Interviewer: Two sequences to begin. The target is a Cupin 2 conserved barrel domain-containing protein from Nocardiaceae, possibly one domain of a longer chain: MTAIARHRLAHARSAPSGRSAETVYGGHEHRLRQTLIALTPGRRLADVPIHGEATVYIMCGRVRLTCRDSHDDAVAGDLVTIPAAHPPRVEALVESVLVLTVAKPS
The binder is a nanobody of 115 residues, and it starts as: EVQLVESGGGLVQTGDSLRLSCAASGSTGEFLSMAWFRQAPGKQRELVARVYLYGRTEYADFAKVRFTISRDTAKQTVYLQMSSLRPEDTAVYYCAVFDPFNDYWGQGTQVTVSS

Predicted starting complex, target first:
């Protein structure tokens, strides 16, 4: 686990939400945004819909992707697409660090 | 639903100071960035200043000396202290914030600097 991932996870452990985030790239003037997100077990990636196309790279840990009646798991090294129409719920099963990439609509 | 409330704009004279404020509400998490943009008539909207969650700031060249951005994370409020105002600073100033998932924009507040 890289030093930046360990640092972000340490912040998540002490945060009331059990989540911690830091901008890797982006701003309002850029269409692309990348965010490093650390989650403690049981925490979700997002509580609100993501407006735009997105991917999630699992830097470390394990997450569960749930769509209605089905689920699948993703682990370190996996890159997951997040469809805008019916995005899955993404939940950390263990301490996890993700890179969320969002391509904002024009 | 995130809402942004801007205040502090108005009509002032060359050399005056103004302080803009923007309060954000309705967020379920922390904003990663809070920023001010401006748009003068007939021009494209441009970044004035941005402050990140952990305190790093970015300024446009025209703002580096005369303007100061700050945030109060507990109140989810961003401020722009503008000093030594000039007529070319006349614009609508927009508050902008983002979280990991979405961008949010205010309605804008007019700043007019007369000579």
């Amino acid at each position: 686990m890289t030093a930046i991932a360990r640092h972000r996870l340490a912040h998540a452990r002490s945060a009331p939400s059990g989540r911690s985030a830091e901008t890797v790239y982006g701003g309002h003037e850029h269409r692309l945004r990348q965010t490093l997100i650390a989650l403690t077990p049981g925490r979700r990636l997002a509580d609100v819909p993501i407006h735009g196309e997105a991917t999630v790279y699992i830097m470390c840990g394990r997450v569960r992707l749930t769509c209605r009646d089905s689920h699948d798991d993703a682990v370190a090294g996996d890159l997951v697409t997040i469809p805008a129409a019916h995005p899955p719920r993404v939940e950390a099963l263990v301490e996890s660090v993700l890179v969320l990439t969002v391509a904002k609509p024009s | 639903e995130v809402q942004l409330v801007e205040s502090g704009g108005g009509l002032v004279q060359t050399g005056d100071s103004l302080r803009l404020s923007c309060a954000a509400s309705g967020s379920t998490g922390e904003f990663l960035s809070m920023a001010w943009f401006r748009q003068a008539p007939g021009k494209q909207r441009e970044l004035v200043a941005r402050v990140y969650l952990y305190g790093r700031t970015e300024y446009a060249d025209f703002a580096k000396v005369r303007f100061t951005i700050s945030r109060d994370t507990a109140k989810q409020t961003v401020y722009l202290q503008m000093s030594s105002l000039r007529p070319e600073d006349t614009a609508v100033y927009y508050c902008a914030v983002f979280d990991p998932f979405n961008d949010y924009w205010g309605q804008g507040t007019q700043v007019t600097v007369s000579s």
Where on the target does it sit, and how is each change judged?

Designer: The site combines strand residues, among them A21, E22, T23, R33, T35 and I37, with loop residues such as G27, H28, E29, V48, P49 and H51. It offers greasy patches beside charged groups: R8, R33 and K104 are positive, E22 and E29 negative. Nothing here is measured in a laboratory; the structures are computed, and each effect is judged by how well a prediction model rates the interface. Binder numbers simply count along the chain shown, not along an antibody scheme.

Interviewer: The first mutant is F98Y, in CDR3. What does F98 do beforehand?

Designer: Nothing that can be read, because the starting design isn't placed on the target with any confidence. With the replacement, the modelled interface improves greatly, and F98Y becomes the working design. Y98 hydrogen-bonds to the target's T23 and lies against G27, H28 and R33. The added hydroxyl probably helps, since it gives an otherwise greasy ring a polar group to offer T23.

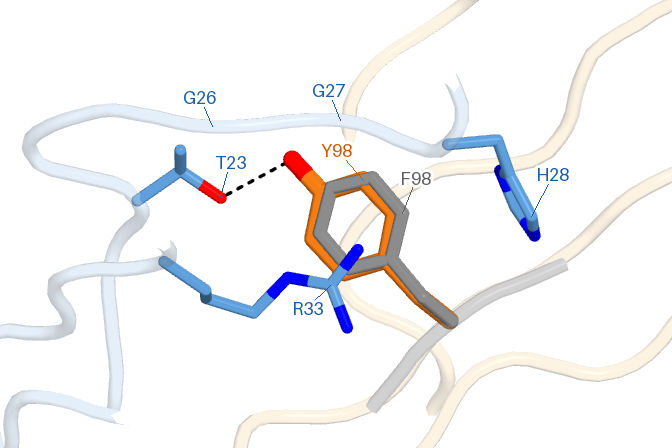
F98Y in close-up, with the old side chain in gray, the new one in orange and target residues including T23, H28 and R33 in blue. Dashes in these pictures mark polar contacts in a single prediction; the text follows the consensus of the predictions, so the two can differ.

Interviewer: Next, D99N/N102Q, two more CDR3 positions. What are the old residues touching?

Designer: D99 only grazes R33. N102 is busier: its side chain hydrogen-bonds to the backbone of P49 and H51, and it rests on H51. The double mutant ranks higher, so both replacements are carried forward. N99 still only grazes R33, while Q102 keeps the bond to the P49 backbone and the contact with H51. Nearby, F101 gains a backbone-to-backbone hydrogen bond with H51. That may contribute, but the pair can't be split into separate credits.

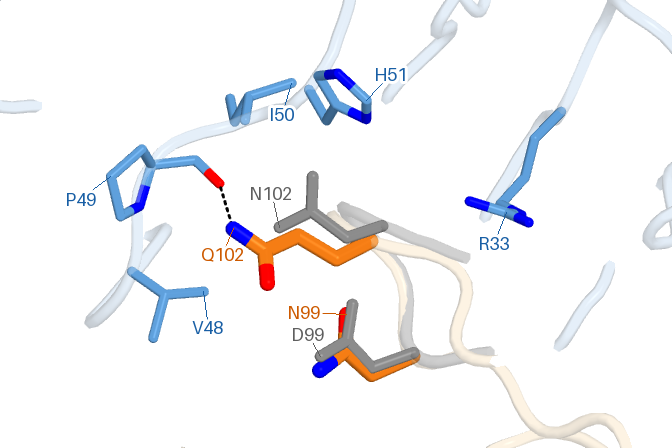
D99N and N102Q in close-up, with R33, V48, P49, I50 and H51 of the target.

Interviewer: Then P100V/Q102M, which swaps two CDR3 residues for greasy ones.

Designer: In the working design P100 lies on T35 and I37, and Q102 holds the P49 backbone and touches H51. The double mutant is predicted to be very harmful, and the working design stays as it is. Neither V100 nor M102 has a reliable position in the model. Methionine can't replace glutamine's hydrogen bond, which may be part of the problem, but the two replacements aren't separated.

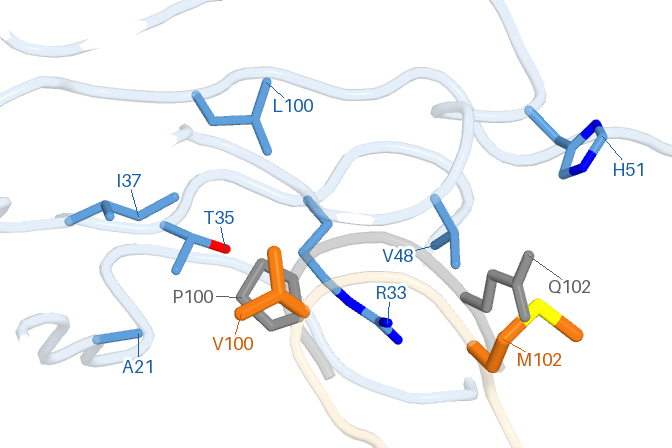
P100V and Q102M in close-up, with target residues including T35, I37, V48 and H51.

Interviewer: Y98D returns to position 98. What is at stake there?

Designer: Y98 has its hydrogen bond to T23 and its contacts with G27, H28 and R33. The aspartate gives all of that up except H28 and R33, yet the mutant ranks higher and becomes the working design. D98 touches H28 and forms a salt bridge with R33. The likely reason is charge: a negative side chain suits a positive arginine.

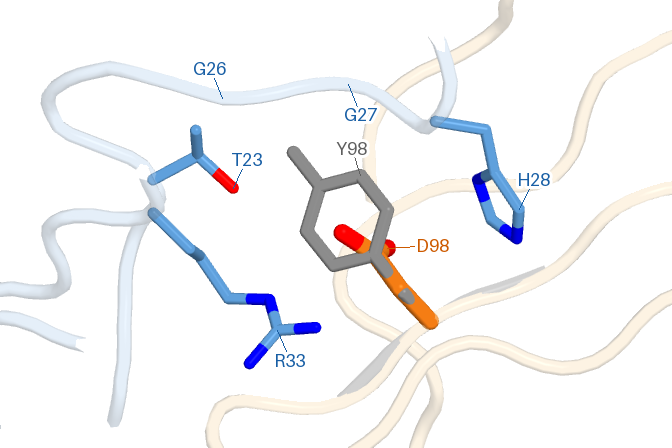
Y98D in close-up, with T23, G26, G27, H28 and R33 of the target.

Interviewer: Now Y54A/N99L, one replacement in CDR2 and one in CDR3.

Designer: Y54 hydrogen-bonds to R8 and S20 and also lies on R8. N99 bonds to R33 through its own backbone. Together, the replacements are predicted to destabilize the complex strongly, so they are dropped. A54 has no lasting contact with the target, and L99 merely brushes R33. F101 also loses V48 and its bond to H51, and P100 loses I37. Alanine is probably too small to do tyrosine's work, though this mutant can't say how much of the damage comes from N99L.

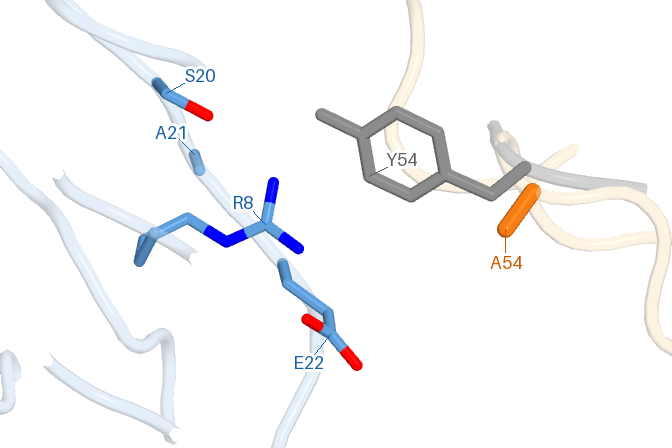
Y54A in close-up, with R8, S20, A21 and E22 of the target.

Interviewer: D103N is a single replacement, still in CDR3. What does D103 hold?

Designer: It touches H28 and K104 and forms salt bridges with both R33 and K104. The modelled interface deteriorates badly with asparagine, and D103 stays. N103 still touches H28 and K104 and hydrogen-bonds to R33, but its side chain is neutral. Losing the negative charge between two positive residues is the probable cause. D98 loses its salt bridge with R33 as well.

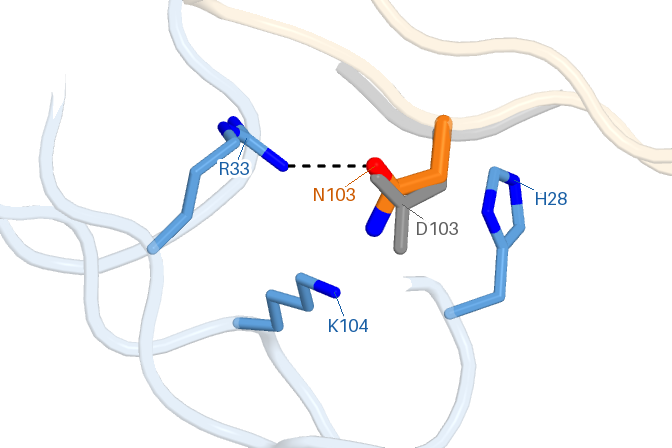
D103N in close-up, with H28, R33 and K104 of the target.

Interviewer: T28S/P100T joins a CDR1 position to P100.

Designer: T28 has no steady contact with the target. P100 bonds to R33 through its backbone and lies on T35 and I37. This mutant ranks far lower, and the working design is kept. S28 just grazes V48; T100 keeps the backbone bond and T35 but loses I37. Threonine is more polar than proline, which may suit this greasy spot less well, but the two replacements arrive together.

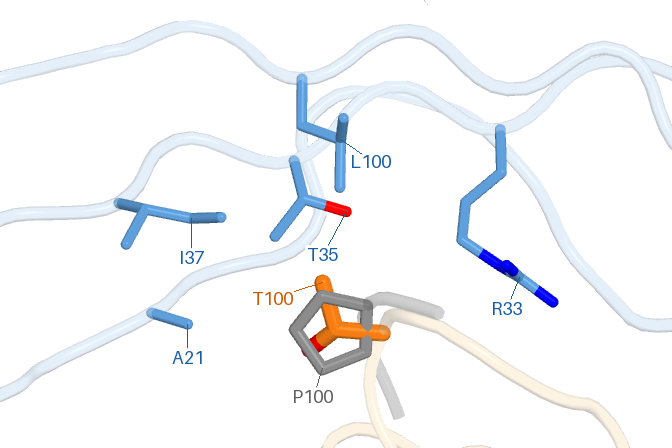
P100T in close-up, with A21, R33, T35, I37 and L100 of the target.

Interviewer: T28V/N99L tries leucine at 99 again, with a different partner.

Designer: T28 is still without a steady contact, and N99 still has its backbone bond to R33. The pair is predicted to be very harmful and isn't kept. V28 touches nothing steadily, and L99 even retains the backbone bond. The losses are elsewhere: P100 leaves I37, and Q102 loses the P49 backbone. N99L is now in two poor mutants, which casts suspicion on it, but neither tests it alone.

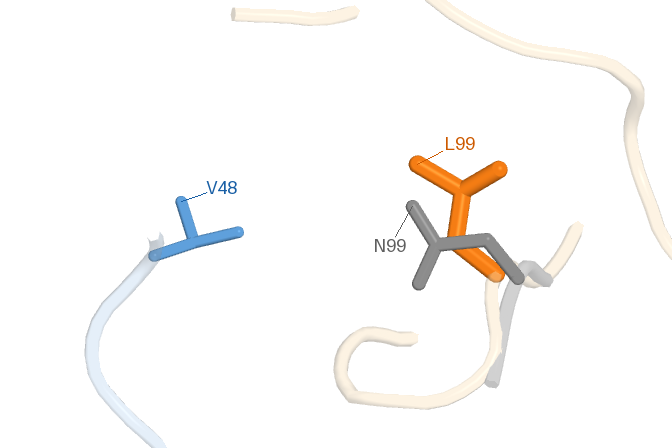
N99L in close-up, with V48 of the target.

Interviewer: D103G takes the side chain at 103 away altogether.

Designer: That puts the contacts with H28 and K104 and the salt bridges to R33 and K104 at risk. The glycine mutant is predicted to destabilize the complex strongly, so D103 remains. G103 only skims H28 and R33, and backbone bonds from P100 and Y104 vanish too. As with asparagine, the missing negative charge is the likeliest reason.

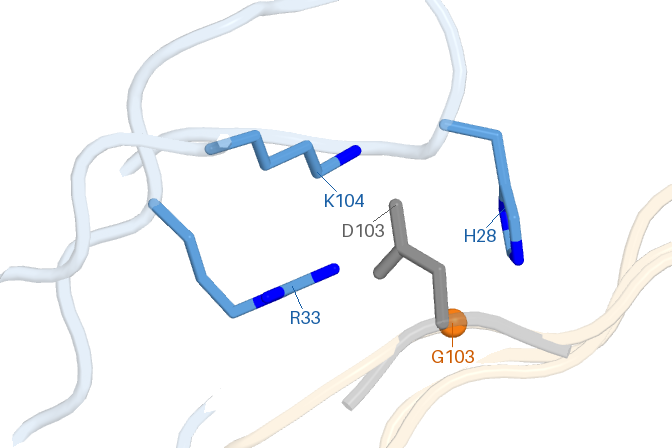
D103G in close-up, with H28, R33 and K104 of the target.

Interviewer: P100Y puts a large aromatic ring where proline sits, with no second replacement.

Designer: P100 has its backbone bond to R33 and its contacts with T35 and I37. With tyrosine the mutant ranks far lower, and proline stays. Y100 actually touches more of the target: A21, I37, A46 and L100, with the R33 bond intact. Around it, L32 loses E22, Y54 loses its bond to R8, and F101 loses A46. The contacts don't clearly explain so large a drop.

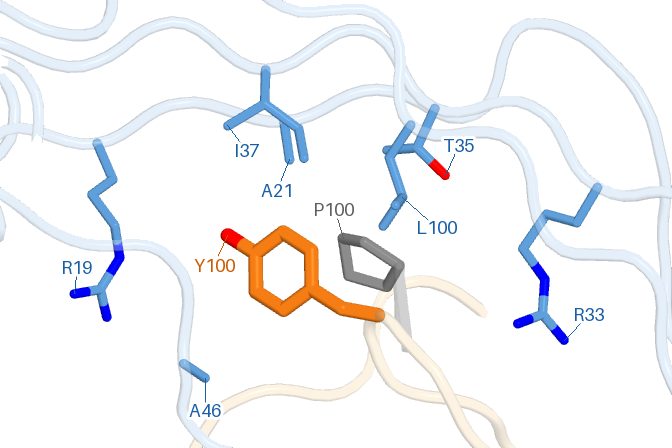
P100Y in close-up, with target residues including A21, T35, I37, A46 and L100.

Interviewer: Y52T, in CDR2?

Designer: Y52 lies on T23, its only listed contact. The replacement is predicted to be harmless: the mutant ranks about level with the working design, which continues unchanged. T52 has no steady contact, and E58 now sits near E29, a like charge. The ring on T23 therefore seems to add little.

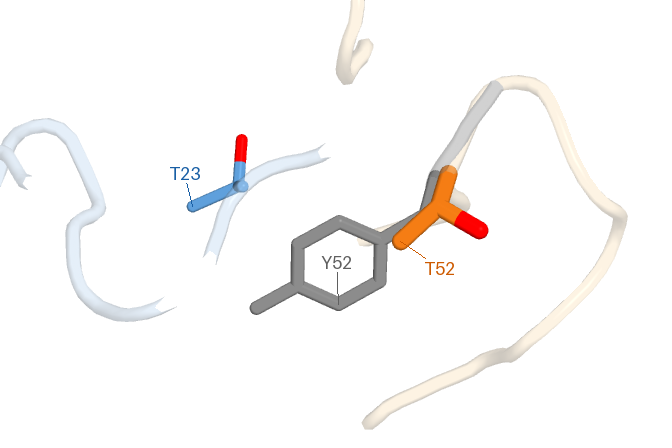
Y52T in close-up, with T23 of the target.

Interviewer: L32F, in CDR1, exchanges one greasy residue for a larger one.

Designer: L32 rests on A21, E22 and T35. The modelled interface deteriorates sharply with phenylalanine, so leucine stays. F32 touches E22 and T23 but leaves A21 and T35, and the D98 salt bridge with R33 disappears. The bigger ring probably fits this spot poorly.

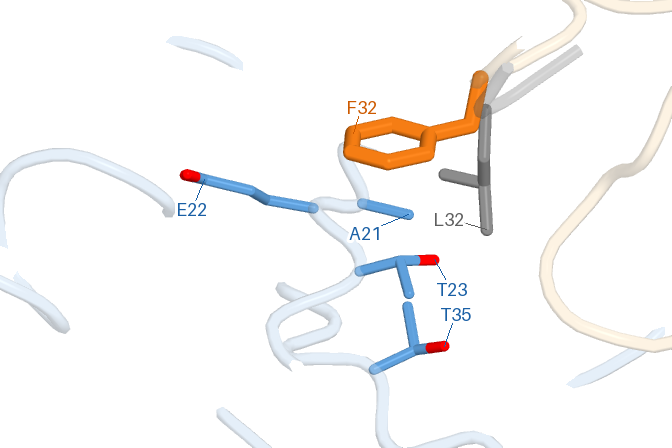
L32F in close-up, with A21, E22, T23 and T35 of the target.

Interviewer: D103Q offers a longer, neutral side chain at 103.

Designer: The aspartate's two salt bridges, to R33 and K104, are again in question. This mutant ranks lower, though the drop is smaller than with asparagine or glycine, and D103 stays. Q103 keeps H28 and K104 and hydrogen-bonds to K104. Q102 gains contacts with V48 and H51. Even so, glutamine can't supply the charge, which is probably what counts.

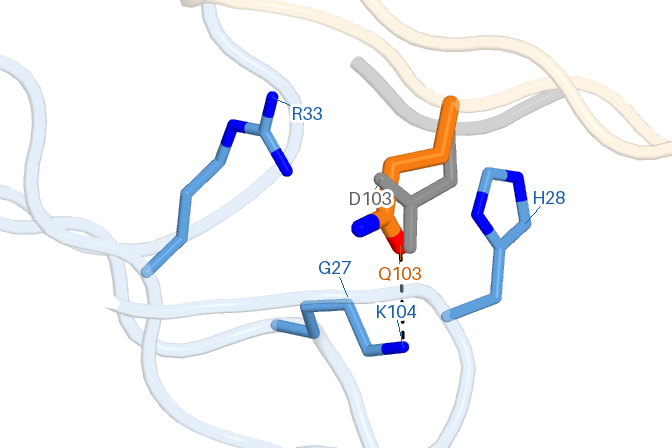
D103Q in close-up, with G27, H28, R33 and K104 of the target.

Interviewer: L32A goes the other way in size from L32F.

Designer: It puts the same contacts with A21, E22 and T35 at stake. The replacement is predicted to be very harmful, and L32 is retained. A32 only grazes T23, Y52 comes away from T23, and D98 again loses R33. Alanine is probably too small to cover the patch that leucine covers.

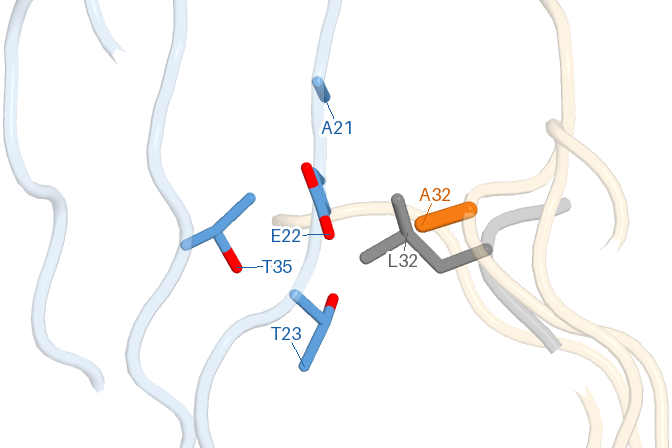
L32A in close-up, with A21, E22, T23 and T35 of the target.

Interviewer: D98Q/Q102D changes two CDR3 positions together.

Designer: D98 touches H28 and pairs with R33; Q102 hydrogen-bonds to the P49 backbone. The double mutant is predicted to destabilize the complex, and neither replacement is kept. Q98 bonds to the G27 backbone and touches G27 and R33, while D102 lies on H51 without the P49 bond. Losing the charge pairing with R33 is a plausible reason, but the two effects can't be separated.

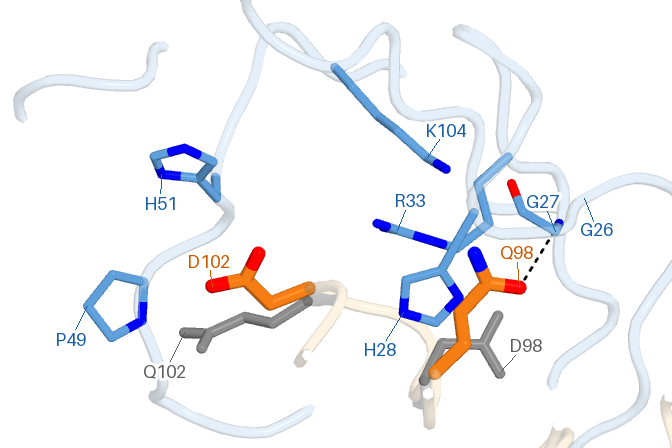
D98Q and Q102D in close-up, with target residues including G27, H28, R33, P49 and H51.

Interviewer: And P100L/F101M?

Designer: P100 has its usual contacts with R33, T35 and I37. F101 is buried among L45, A46, V48, I50 and L100, with a backbone-to-backbone bond to H51. The mutant ranks far lower and is set aside. L100 keeps all of proline's contacts, whereas M101 keeps only V48 and the H51 bond. Losing the broad aromatic face of F101 may explain much of it, though P100L isn't tested alone.

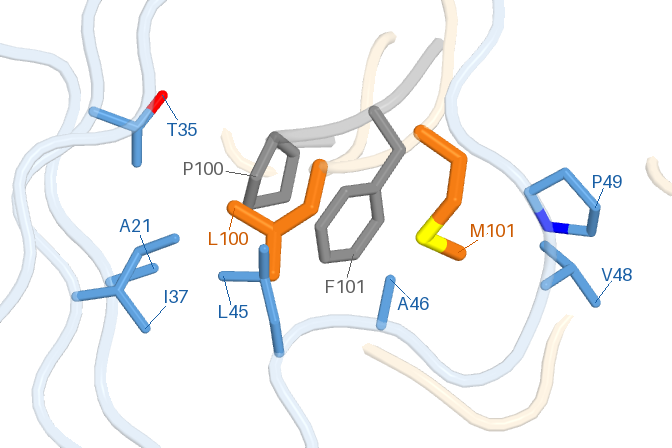
P100L and F101M in close-up, with target residues including T35, I37, L45, A46 and V48.

Interviewer: Which design stands at the end?

Designer: The one with F98D, D99N and N102Q relative to the start, position 98 having passed through tyrosine. It ranks far higher than the starting design, and its modelled interface is confident. Its sequence is: EVQLVESGGGLVQTGDSLRLSCAASGSTGEFLSMAWFRQAPGKQRELVARVYLYGRTEYADFAKVRFTISRDTAKQTVYLQMSSLRPEDTAVYYCAVDNPFQDYWGQGTQVTVSS

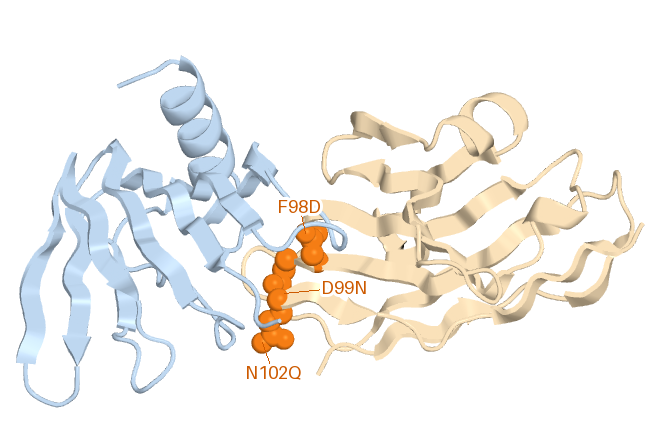
The whole final complex, target in pale blue and binder in pale orange, with the side chains that differ from the start as orange spheres.

Interviewer: What does this target want from a binder?

Designer: The predictions favor negative charge facing R33 and K104. D103 has the clearest case, since asparagine, glutamine and glycine each rank lower on their own. D98 fits the same idea, although its neutral glutamine version is tested only alongside Q102D.

At 32 they favor a mid-sized greasy side chain: leucine outranks both phenylalanine and alanine. At 100 they favor proline. Tyrosine fails alone, while valine, threonine and leucine fail in company, and the contacts don't fully say why. F101 fills the greasy pocket around V48 and is best left aromatic, though methionine there is tried only with P100L.

Q102 reaches the P49 backbone, so a polar side chain able to do that looks wise. N99 and Y54 also look worth keeping, with less certainty, because their replacements always come in pairs. Y52 seems free to vary, at least to threonine.

What to avoid is neutralizing D103, resizing L32, or trusting a longer list of contacts by itself: Y100 touches more of the target than proline does and still ranks far lower.